# Designing a minibinder against a cyclase family protein

The target is a cyclase family protein from Bacillota.

Target sequence: MLIDLTLKMSKSDFITDDPSRKLGHFGTHCDVMNKEFLLENIKRVGKIIDISNIKDREVNITDINIEIEKNDFVIFKTDHLKINGYGAKEYQIKSAELSDSVIDFLIKKKVSLIGVDAPGLQKASKHGEVDQLCADHNIFVIENLCNIDTLYEKVKNNSFTVYCFPLNLLDSTGLSCRVIAEF

Starting binder sequence: MKDVEDLDEEDAKYILQYYADELGFYNFDKDASLEELREEIIELFKDDPEEYEAVKEKGLKKK

The two are predicted to dock like this:
Amino acid sequence: MLIDLTLKMSKSDFITDDPSRKLGHFGTHCDVMNKEFLLENIKRVGKIIDISNIKDREVNITDINIEIEKNDFVIFKTDHLKINGYGAKEYQIKSAELSDSVIDFLIKKKVSLIGVDAPGLQKASKHGEVDQLCADHNIFVIENLCNIDTLYEKVKNNSFTVYCFPLNLLDSTGLSCRVIAEF
Amino acid sequence: MKDVEDLDEEDAKYILQYYADELGFYNFDKDASLEELREEIIELFKDDPEEYEAVKEKGLKKK
């Protein structure tokens, strides 16, 4: 069974008279920063951690209730995209709030990719720093994932296969990507 | 967020531009009046004044 985790974008979403808008940071995308997305990252074991019920606090290591392994594609399910919609102002302010200790834990585990159905892993003031910290360890953040609630209902705490196919763009810190789960 | 009404147009734009740069899909009206720019900042950060101060510091640092 295949589930598309990629936000559907219209042609007009890419047409802008503002050249400061970043190519590759629209929709479902991979924040490679100054690094290269390696072909070995295309197919990974996926894990989902449901954090959608965590409110008014950061996500801590104790909220991770499944085994995390090297090279995993670890997805944190927030439900923010589902509830608010990509273009809504309410979505723009809804990052995941992973604690620094969770970030350090994932780095220590040497995961391959970290995914969220939210604008980022941490609030805007920390967003670029956490993406760069992960990229410095060859871990890339995948933002604005879709259908994570549907996938979670199918797999729960079981692992699955995740495919991530970024565009092969030069000189971009973000790569629009197609993300597909198989279970 | 007690200093938003003291922001000039340049400072307000640097703050909003930092937020737009970090999110990629966020954008604001660069031709908006100063009062409209201040109102946008309030709407973004009214529930998180600590985040406002952090974004302000980083945005103004790029001046």
């Amino acid at each position: 069974m295949l589930i598309d985790l990629t936000l559907k974008m219209s042609k007009s979403d890419f047409i802008t008279d503002d050249p400061s808008r970043k190519l590759g940071h629209f929709g479902t995308h991979c924040d490679v920063m100054n690094k290269e997305f390696l072909l070995e990252n295309i197919k990974r074991v996926g894990k989902i951690i449901d954090i959608s019920n965590i409110k008014d606090r950061e996500v801590n290591i104790t909220d991770i209730n499944i085994e995390i392994e090297k090279n995993d594609f670890v997805i944190f399910k927030t439900d923010h995209l589902k509830i608010n919609g990509y273009g809504a102002k309410e979505y723009q302010i809804k990052s995941a709030e992973l604690s620094d200790s969770v970030i350090d834990f994932l780095i220590k585990k040497k995961v391959s990719l970290i995914g969220v159905d939210a604008p980022g892993l941490q609030k805007a003031s920390k967003h670029g720093e956490v993406d760069q910290l992960c990229a410095d360890h060859n871990i890339f953040v995948i933002e604005n994932l879709c259908n994570i609630d549907t996938l979670y209902e199918k797999v729960k705490n079981n692992s699955f296969t995740v495919y991530c196919f970024p565009l092969n763009l030069l000189d971009s810190t973000g790569l629009s990507c197609r993300v597909i789960a198989e279970f | 967020m007690k200093d938003v009404e003291d922001l000039d147009e340049e400072d307000a734009k640097y703050i909003l531009q930092y937020y737009a740069d970090e999110l990629g899909f966020y954008n604001f009206d660069k031709d908006a009046s100063l009062e409209e720019l201040r109102e946008e900042i309030i709407e973004l950060f009214k529930d998180d004044p600590e985040e406002y101060e952090a974004v302000k510091e980083k945005g103004l640092k790029k001046k």

All structures and effects on binding described here come from computational prediction, not from laboratory measurement.

1. What happens when the binder takes E43I in helix 2, with E51D and K58S in helix 3? Predicted binding diminishes sharply, and the design has no reliable placement. In the parent sequence, E43 and K58 form salt bridges with the target's K89 and E129, while E51 hydrogen-bonds to the target's A124 backbone and S125. Any of these replacements could be responsible.

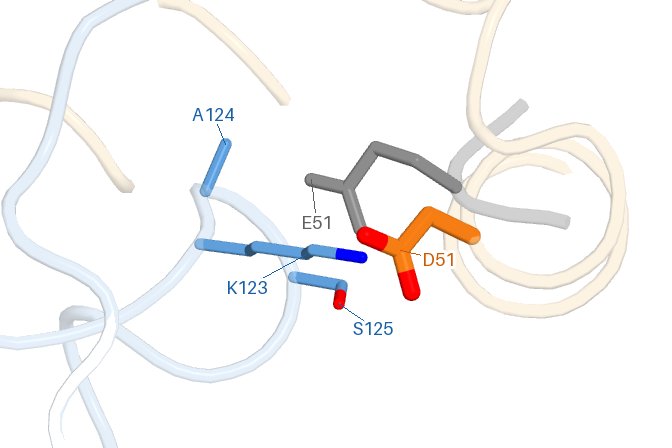
Binder replacement E51D is shown with the old side chain in gray, the new one in orange, and target residues K123, A124 and S125 in blue. Here and below, any dashes link polar atoms that lie close in one sampled model; only those that persist from model to model count as bonds in the text.

2. How about E43F with E51Q? This pair is also predicted to diminish binding greatly, leaving the docking uncertain. Phenylalanine cannot form a salt bridge with the target's K89, and glutamine keeps glutamate's length without its charge. Either loss may matter.

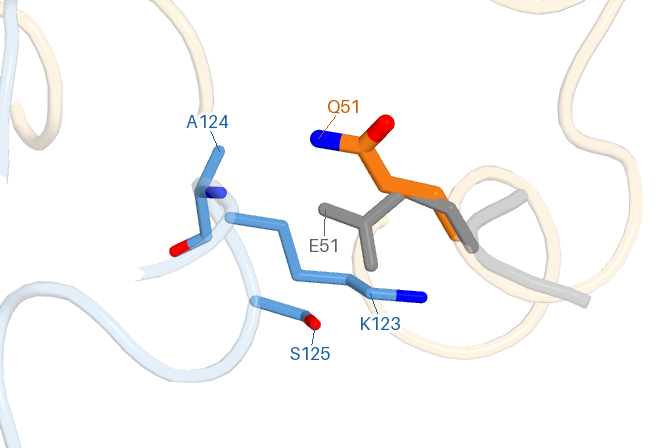
Binder replacement E51Q appears beside target K123, A124 and S125.

3. What does E22Q do in helix 1? It is predicted to boost binding. Like the glutamate, Q22 hydrogen-bonds to the backbone of target G128, but it also rests against target A124 and bonds through its own backbone to target H127. A neutral amide may settle more easily here than a charge. This design becomes the parent sequence.

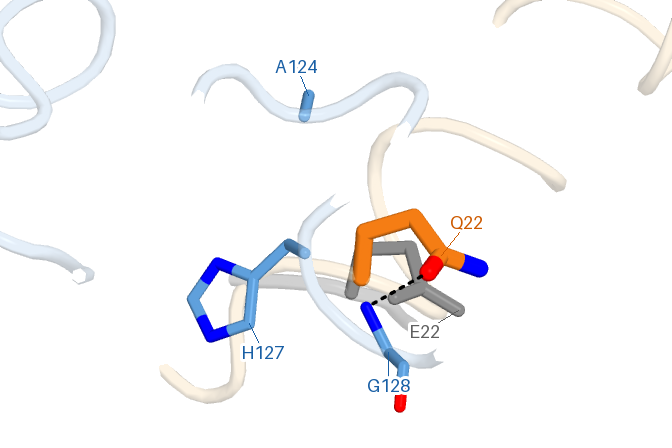
Binder replacement E22Q is drawn with target A124, H127 and G128.

4. Suppose the binder takes K30N in the loop after helix 1, along with E51L? Predicted binding falls steeply, with no dependable arrangement of the complex. Asparagine lacks the charge that pairs K30 with the target's D17, and leucine's side chain cannot hydrogen-bond to the target's A124 or S125.

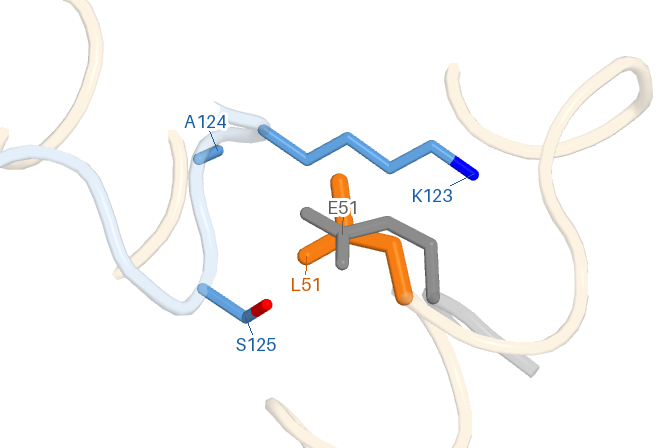
Binder replacement E51L, overlaid on the parent's pose, is shown with target K123, A124 and S125.

5. What comes of L44Y in helix 2 together with E51D? The model predicts greatly diminished binding. L44 only grazes the target's I93, whereas Y44 lies against target K89 and Q92 and hydrogen-bonds to the latter. The shorter D51 still bonds to target S125 but misses the A124 backbone, and binder Y18 and Y19 lose hydrogen bonds too. New contacts at one position need not improve the whole.

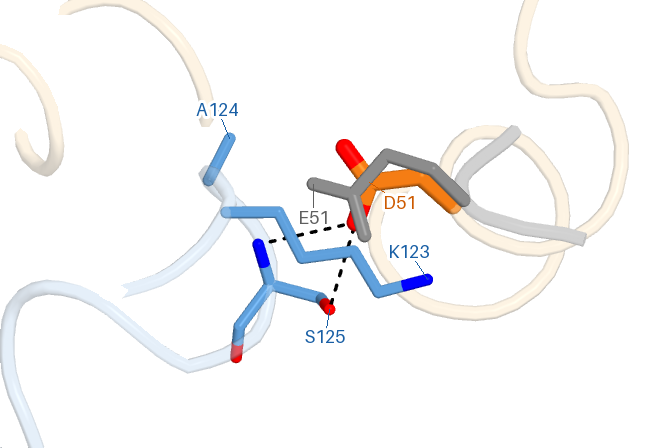
Binder replacement E51D sits alongside target K123, A124 and S125.

6. How does helix 1 respond to Y18A, D21N and Q22G? Together they are predicted to diminish binding severely. The binder loses Y18's hydrogen bond to the target's S125 backbone and D21's salt bridge with target R21. G22 keeps only the backbone bond to target H127, and the binder's backbone bonds to target K22 also go. The blame cannot be divided among the replacements.

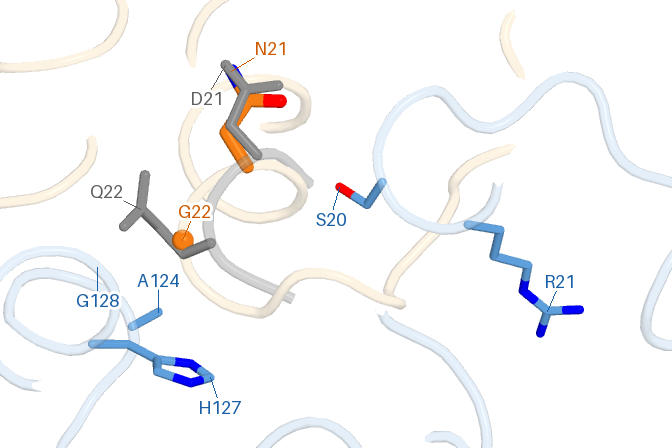
Binder replacements Q22G and D21N are shown with target S20, R21, A124, H127 and G128.

7. And A20V, also in helix 1? It diminishes predicted binding. A20 bonds through its backbone to the target's R21 and K22, whereas V20 leans on target S20. Some contacts form nearby, but binder D21 loses its salt bridge, and binder L23 and G24 lose their bonds to target K22. The branched side chain may shift this end of the helix.

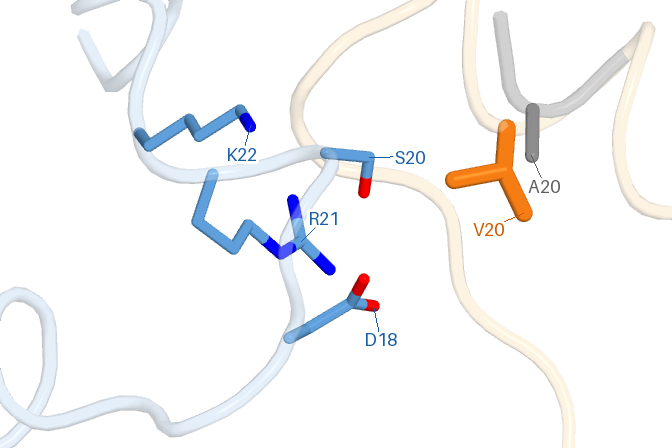
Binder replacement A20V appears with target D18, S20, R21 and K22.

8. What is the effect of E51W alone? A large drop in binding is predicted, and the binder finds no convincing position. Here the change at 51 is isolated. A bulky indole probably cannot reproduce the way glutamate fits against the target's K123 and accepts hydrogen bonds from A124 and S125.

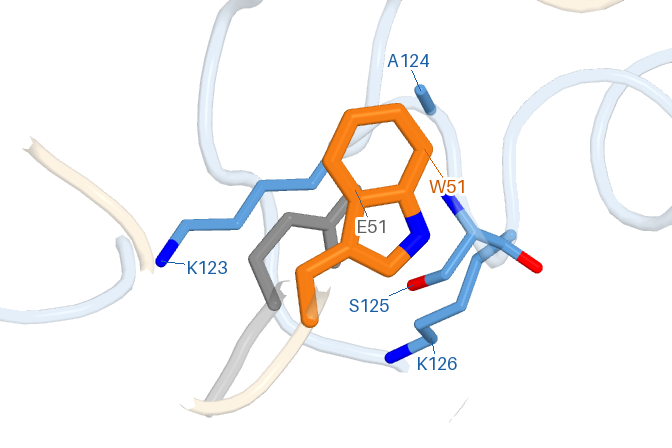
Binder replacement E51W, laid onto the parent's pose, is drawn with target K123 through K126.

9. What about pairing K30R with K58S? Binding is predicted to diminish greatly. Although R30 stays positive, it does not maintain the salt bridge with target D17. S58, short and neutral, gives up both the target's S125 backbone and its E129. Several helix 1 contacts also disappear, so the disturbance extends beyond the replaced residues.

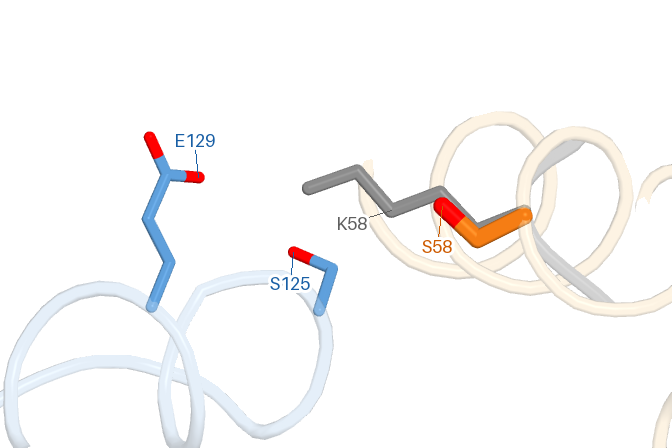
Binder replacement K58S is shown near target S125 and E129.

10. What does Y18R do in helix 1? It sharply diminishes predicted binding, and the docking becomes unreliable. Y18 hydrogen-bonds to the backbone of target S125. Arginine can donate hydrogen bonds too, but a flexible, charged chain may be a poor substitute for a flat ring.

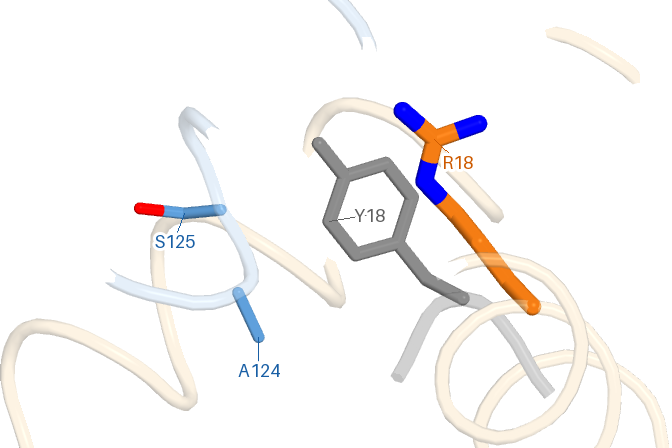
Binder replacement Y18R is pictured with target A124 and S125.

11. And Y18I at the same position? Again the predicted loss is large, with no trustworthy placement. Isoleucine offers neither a ring nor a hydroxyl for the target's S125, so hydrophobic character alone seems insufficient.

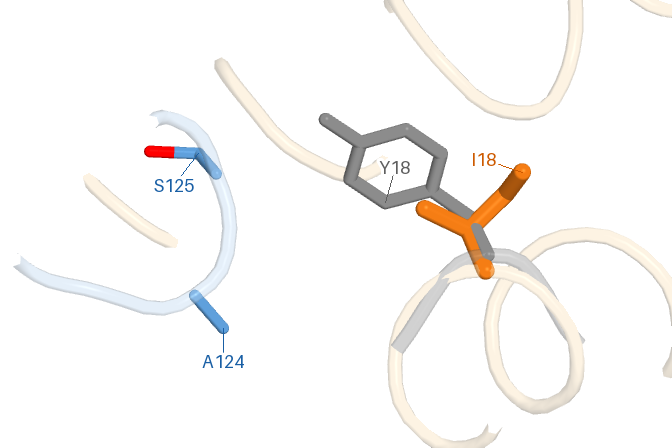
Binder replacement Y18I lies beside target A124 and S125.

12. How does Y18F fare alongside N27S in the following loop? The pair is predicted to boost binding and joins the parent sequence. F18 rests against target S125 instead of hydrogen-bonding to it, while S27 drops N27's faint contact with target D17 and K22. Neither replacement can claim the gain alone, but the variants at 18 suggest that the ring matters more than the hydroxyl.

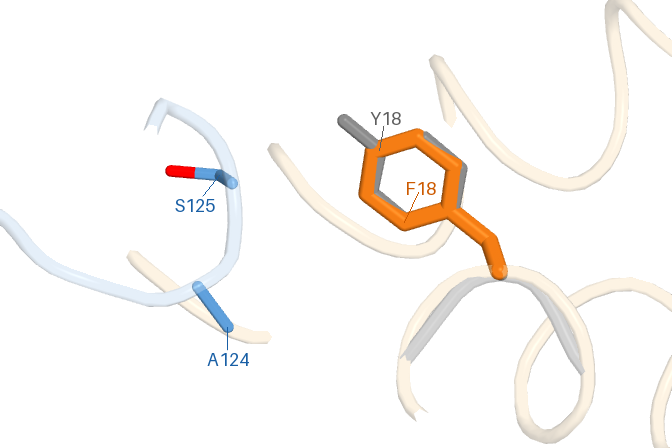
Binder replacement Y18F is drawn with target A124 and S125.

13. What follows from L23Q at the end of helix 1? Predicted binding gets a boost, and the replacement is kept. L23 bonds only through its backbone, to target K22. Q23 lies against target A124 and hydrogen-bonds to target H127 and the Q92 backbone. Its amide apparently links these separate stretches of the target, outweighing some lost packing, including binder F18's against target S125.

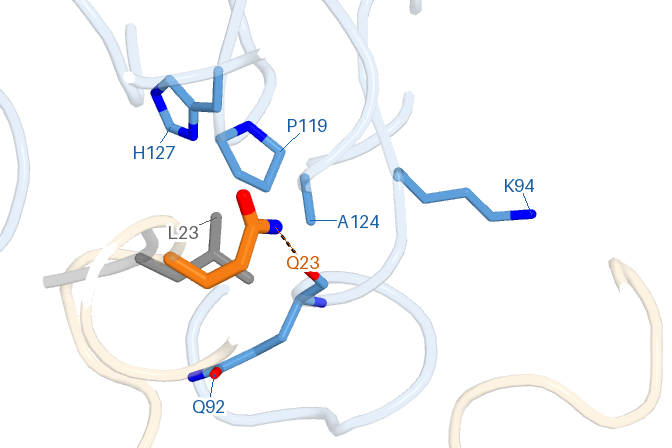
Binder replacement L23Q is shown among target Q92, K94, P119, A124 and H127.

14. What does the model make of E51R? It predicts greatly diminished binding and cannot place the binder with confidence. Arginine brings a positive charge near the target's K123, and its side chain donates hydrogen bonds where glutamate accepts them. Every alternative tried at 51 alters glutamate's charge or reach, which suggests that both count.

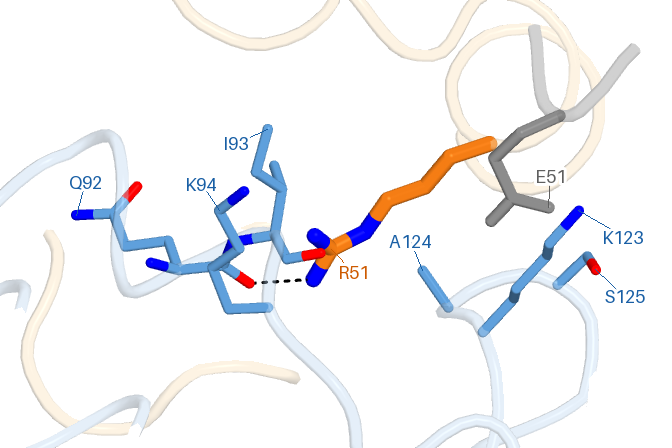
Binder replacement E51R appears with target Q92 through K94 and K123 through S125.

15. What if the binder's loop takes F25A and Y26S? Predicted binding is essentially unchanged, and the parent sequence stays. F25's packing against target F26 and Y86 gives way to A25 touching target Q92. S26 loses Y26's backbone bond to target K22, but binder G24 and S27 gain backbone bonds to target R21 and D18. The gains and losses seem to cancel.

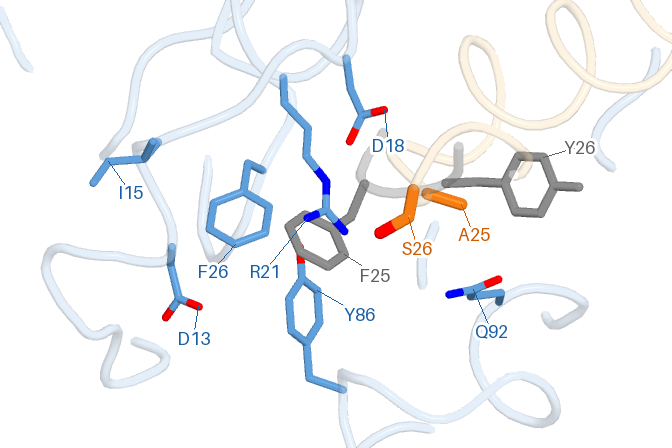
Binder replacements F25A and Y26S are shown with target residues including D18, R21, F26, Y86 and Q92.

16. And if Y19F in helix 1 accompanies F25A and Y26S? This combination is predicted to boost binding, and all three enter the parent sequence. Y19 touches target A124 and hydrogen-bonds to the target's Q92 backbone, whereas F19 nestles against Q92, I93 and A124. Binder Q23 also gains a bond to the target's K94 backbone. Since the loop replacements alone are neutral, the gain points to Y19F, at least in their company. Dropping the hydroxyl may let the ring sit more snugly.

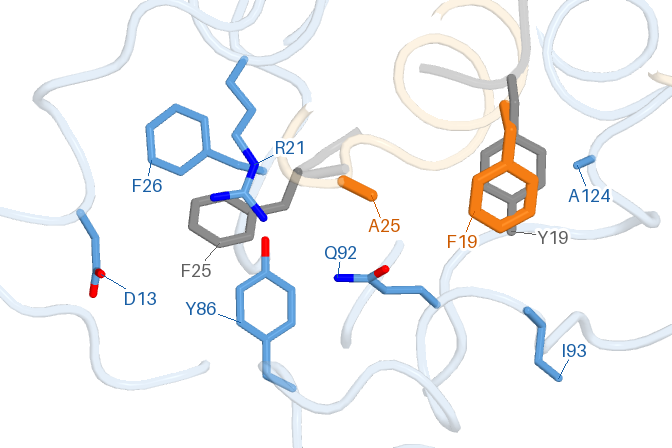
Binder replacements F25A and Y19F are drawn with target residues including F26, Y86, Q92, I93 and A124.

17. What does K58Y do in helix 3? It is predicted to diminish binding greatly. Y58 touches and hydrogen-bonds to the target's E129, but lysine's salt bridge there and its bond to the target's S125 backbone are gone. A neutral hydroxyl appears to be a poor stand-in for the charged amine.

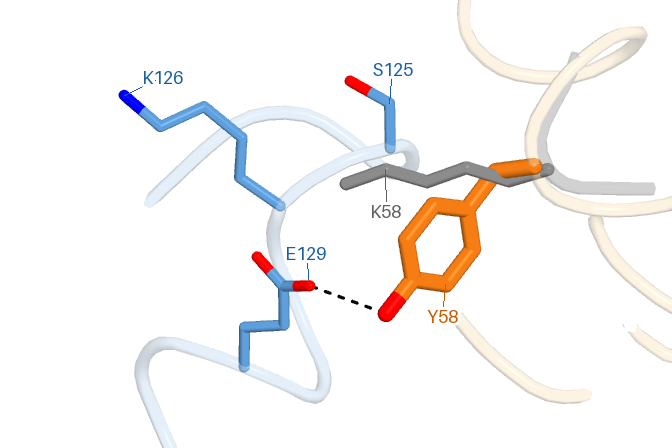
Binder replacement K58Y is pictured with target S125, K126 and E129.

18. What happens with A20P, A25Y and K58R together? Predicted binding diminishes steeply, and no reliable complex emerges. Proline may distort helix 1 near target S20, tyrosine adds bulk where A25 meets target Q92, and arginine changes the shape of the charge facing target E129. Without a dependable structure, the contacts cannot tell these possibilities apart.

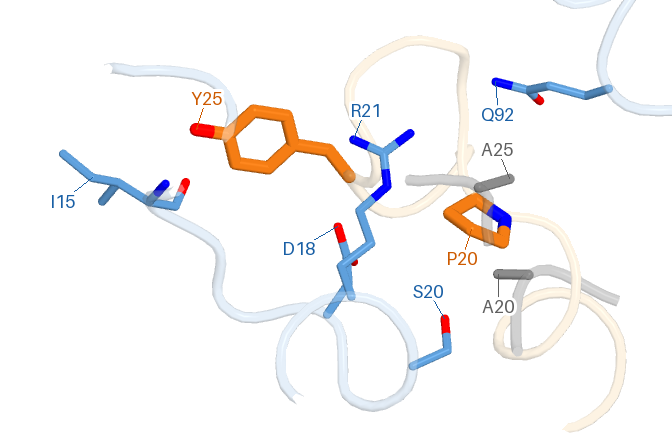
Binder replacements A25Y and A20P, superimposed on the parent's pose, are shown with target I15, D18, S20, R21 and Q92.

Design 16 is the best overall, carrying Y18F, Y19F, E22Q, L23Q, F25A, Y26S and N27S. It is predicted to bind far better than the starting binder, and its interface is modelled with confidence.

Final binder sequence: MKDVEDLDEEDAKYILQFFADQQGASSFDKDASLEELREEIIELFKDDPEEYEAVKEKGLKKK

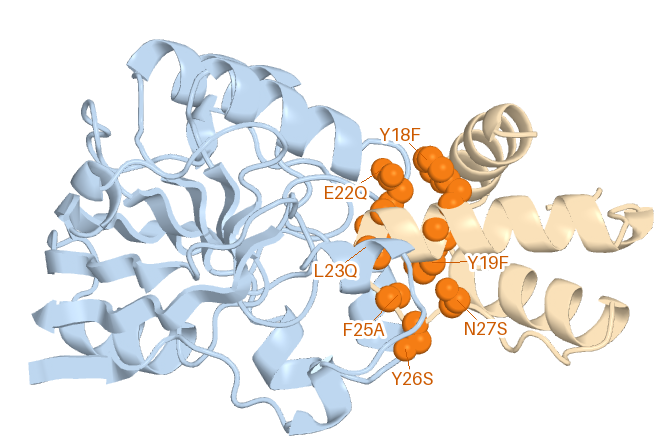
The whole final complex shows the target in pale blue and the binder in pale orange, with side chains that differ from the start as orange spheres.

So what does this target want from a binder? In helix 1, the predictions favor phenylalanine at 19 against the target's Q92, I93 and A124, and glutamines at 22 and 23 to hydrogen-bond around the target's Q92, K94, H127 and G128. They also favor an aromatic ring at 18, although the final contacts do not explain why. In the loop, small residues at 25 to 27 are tolerated, with the binder's backbone meeting target D18 and R21.

In helix 3, the predictions favor keeping glutamate at 51 against target K123 to S125, and lysine at 58 for target S125 and E129. Binder E40 and D48 add salt bridges to target K89 and K123, while binder L44 and V55 lie against target I93 and S125, though none of these is tested alone. The changes to avoid, by these predictions, are replacing E51 or K58, removing the ring at 18, and putting a branched residue such as valine at 20.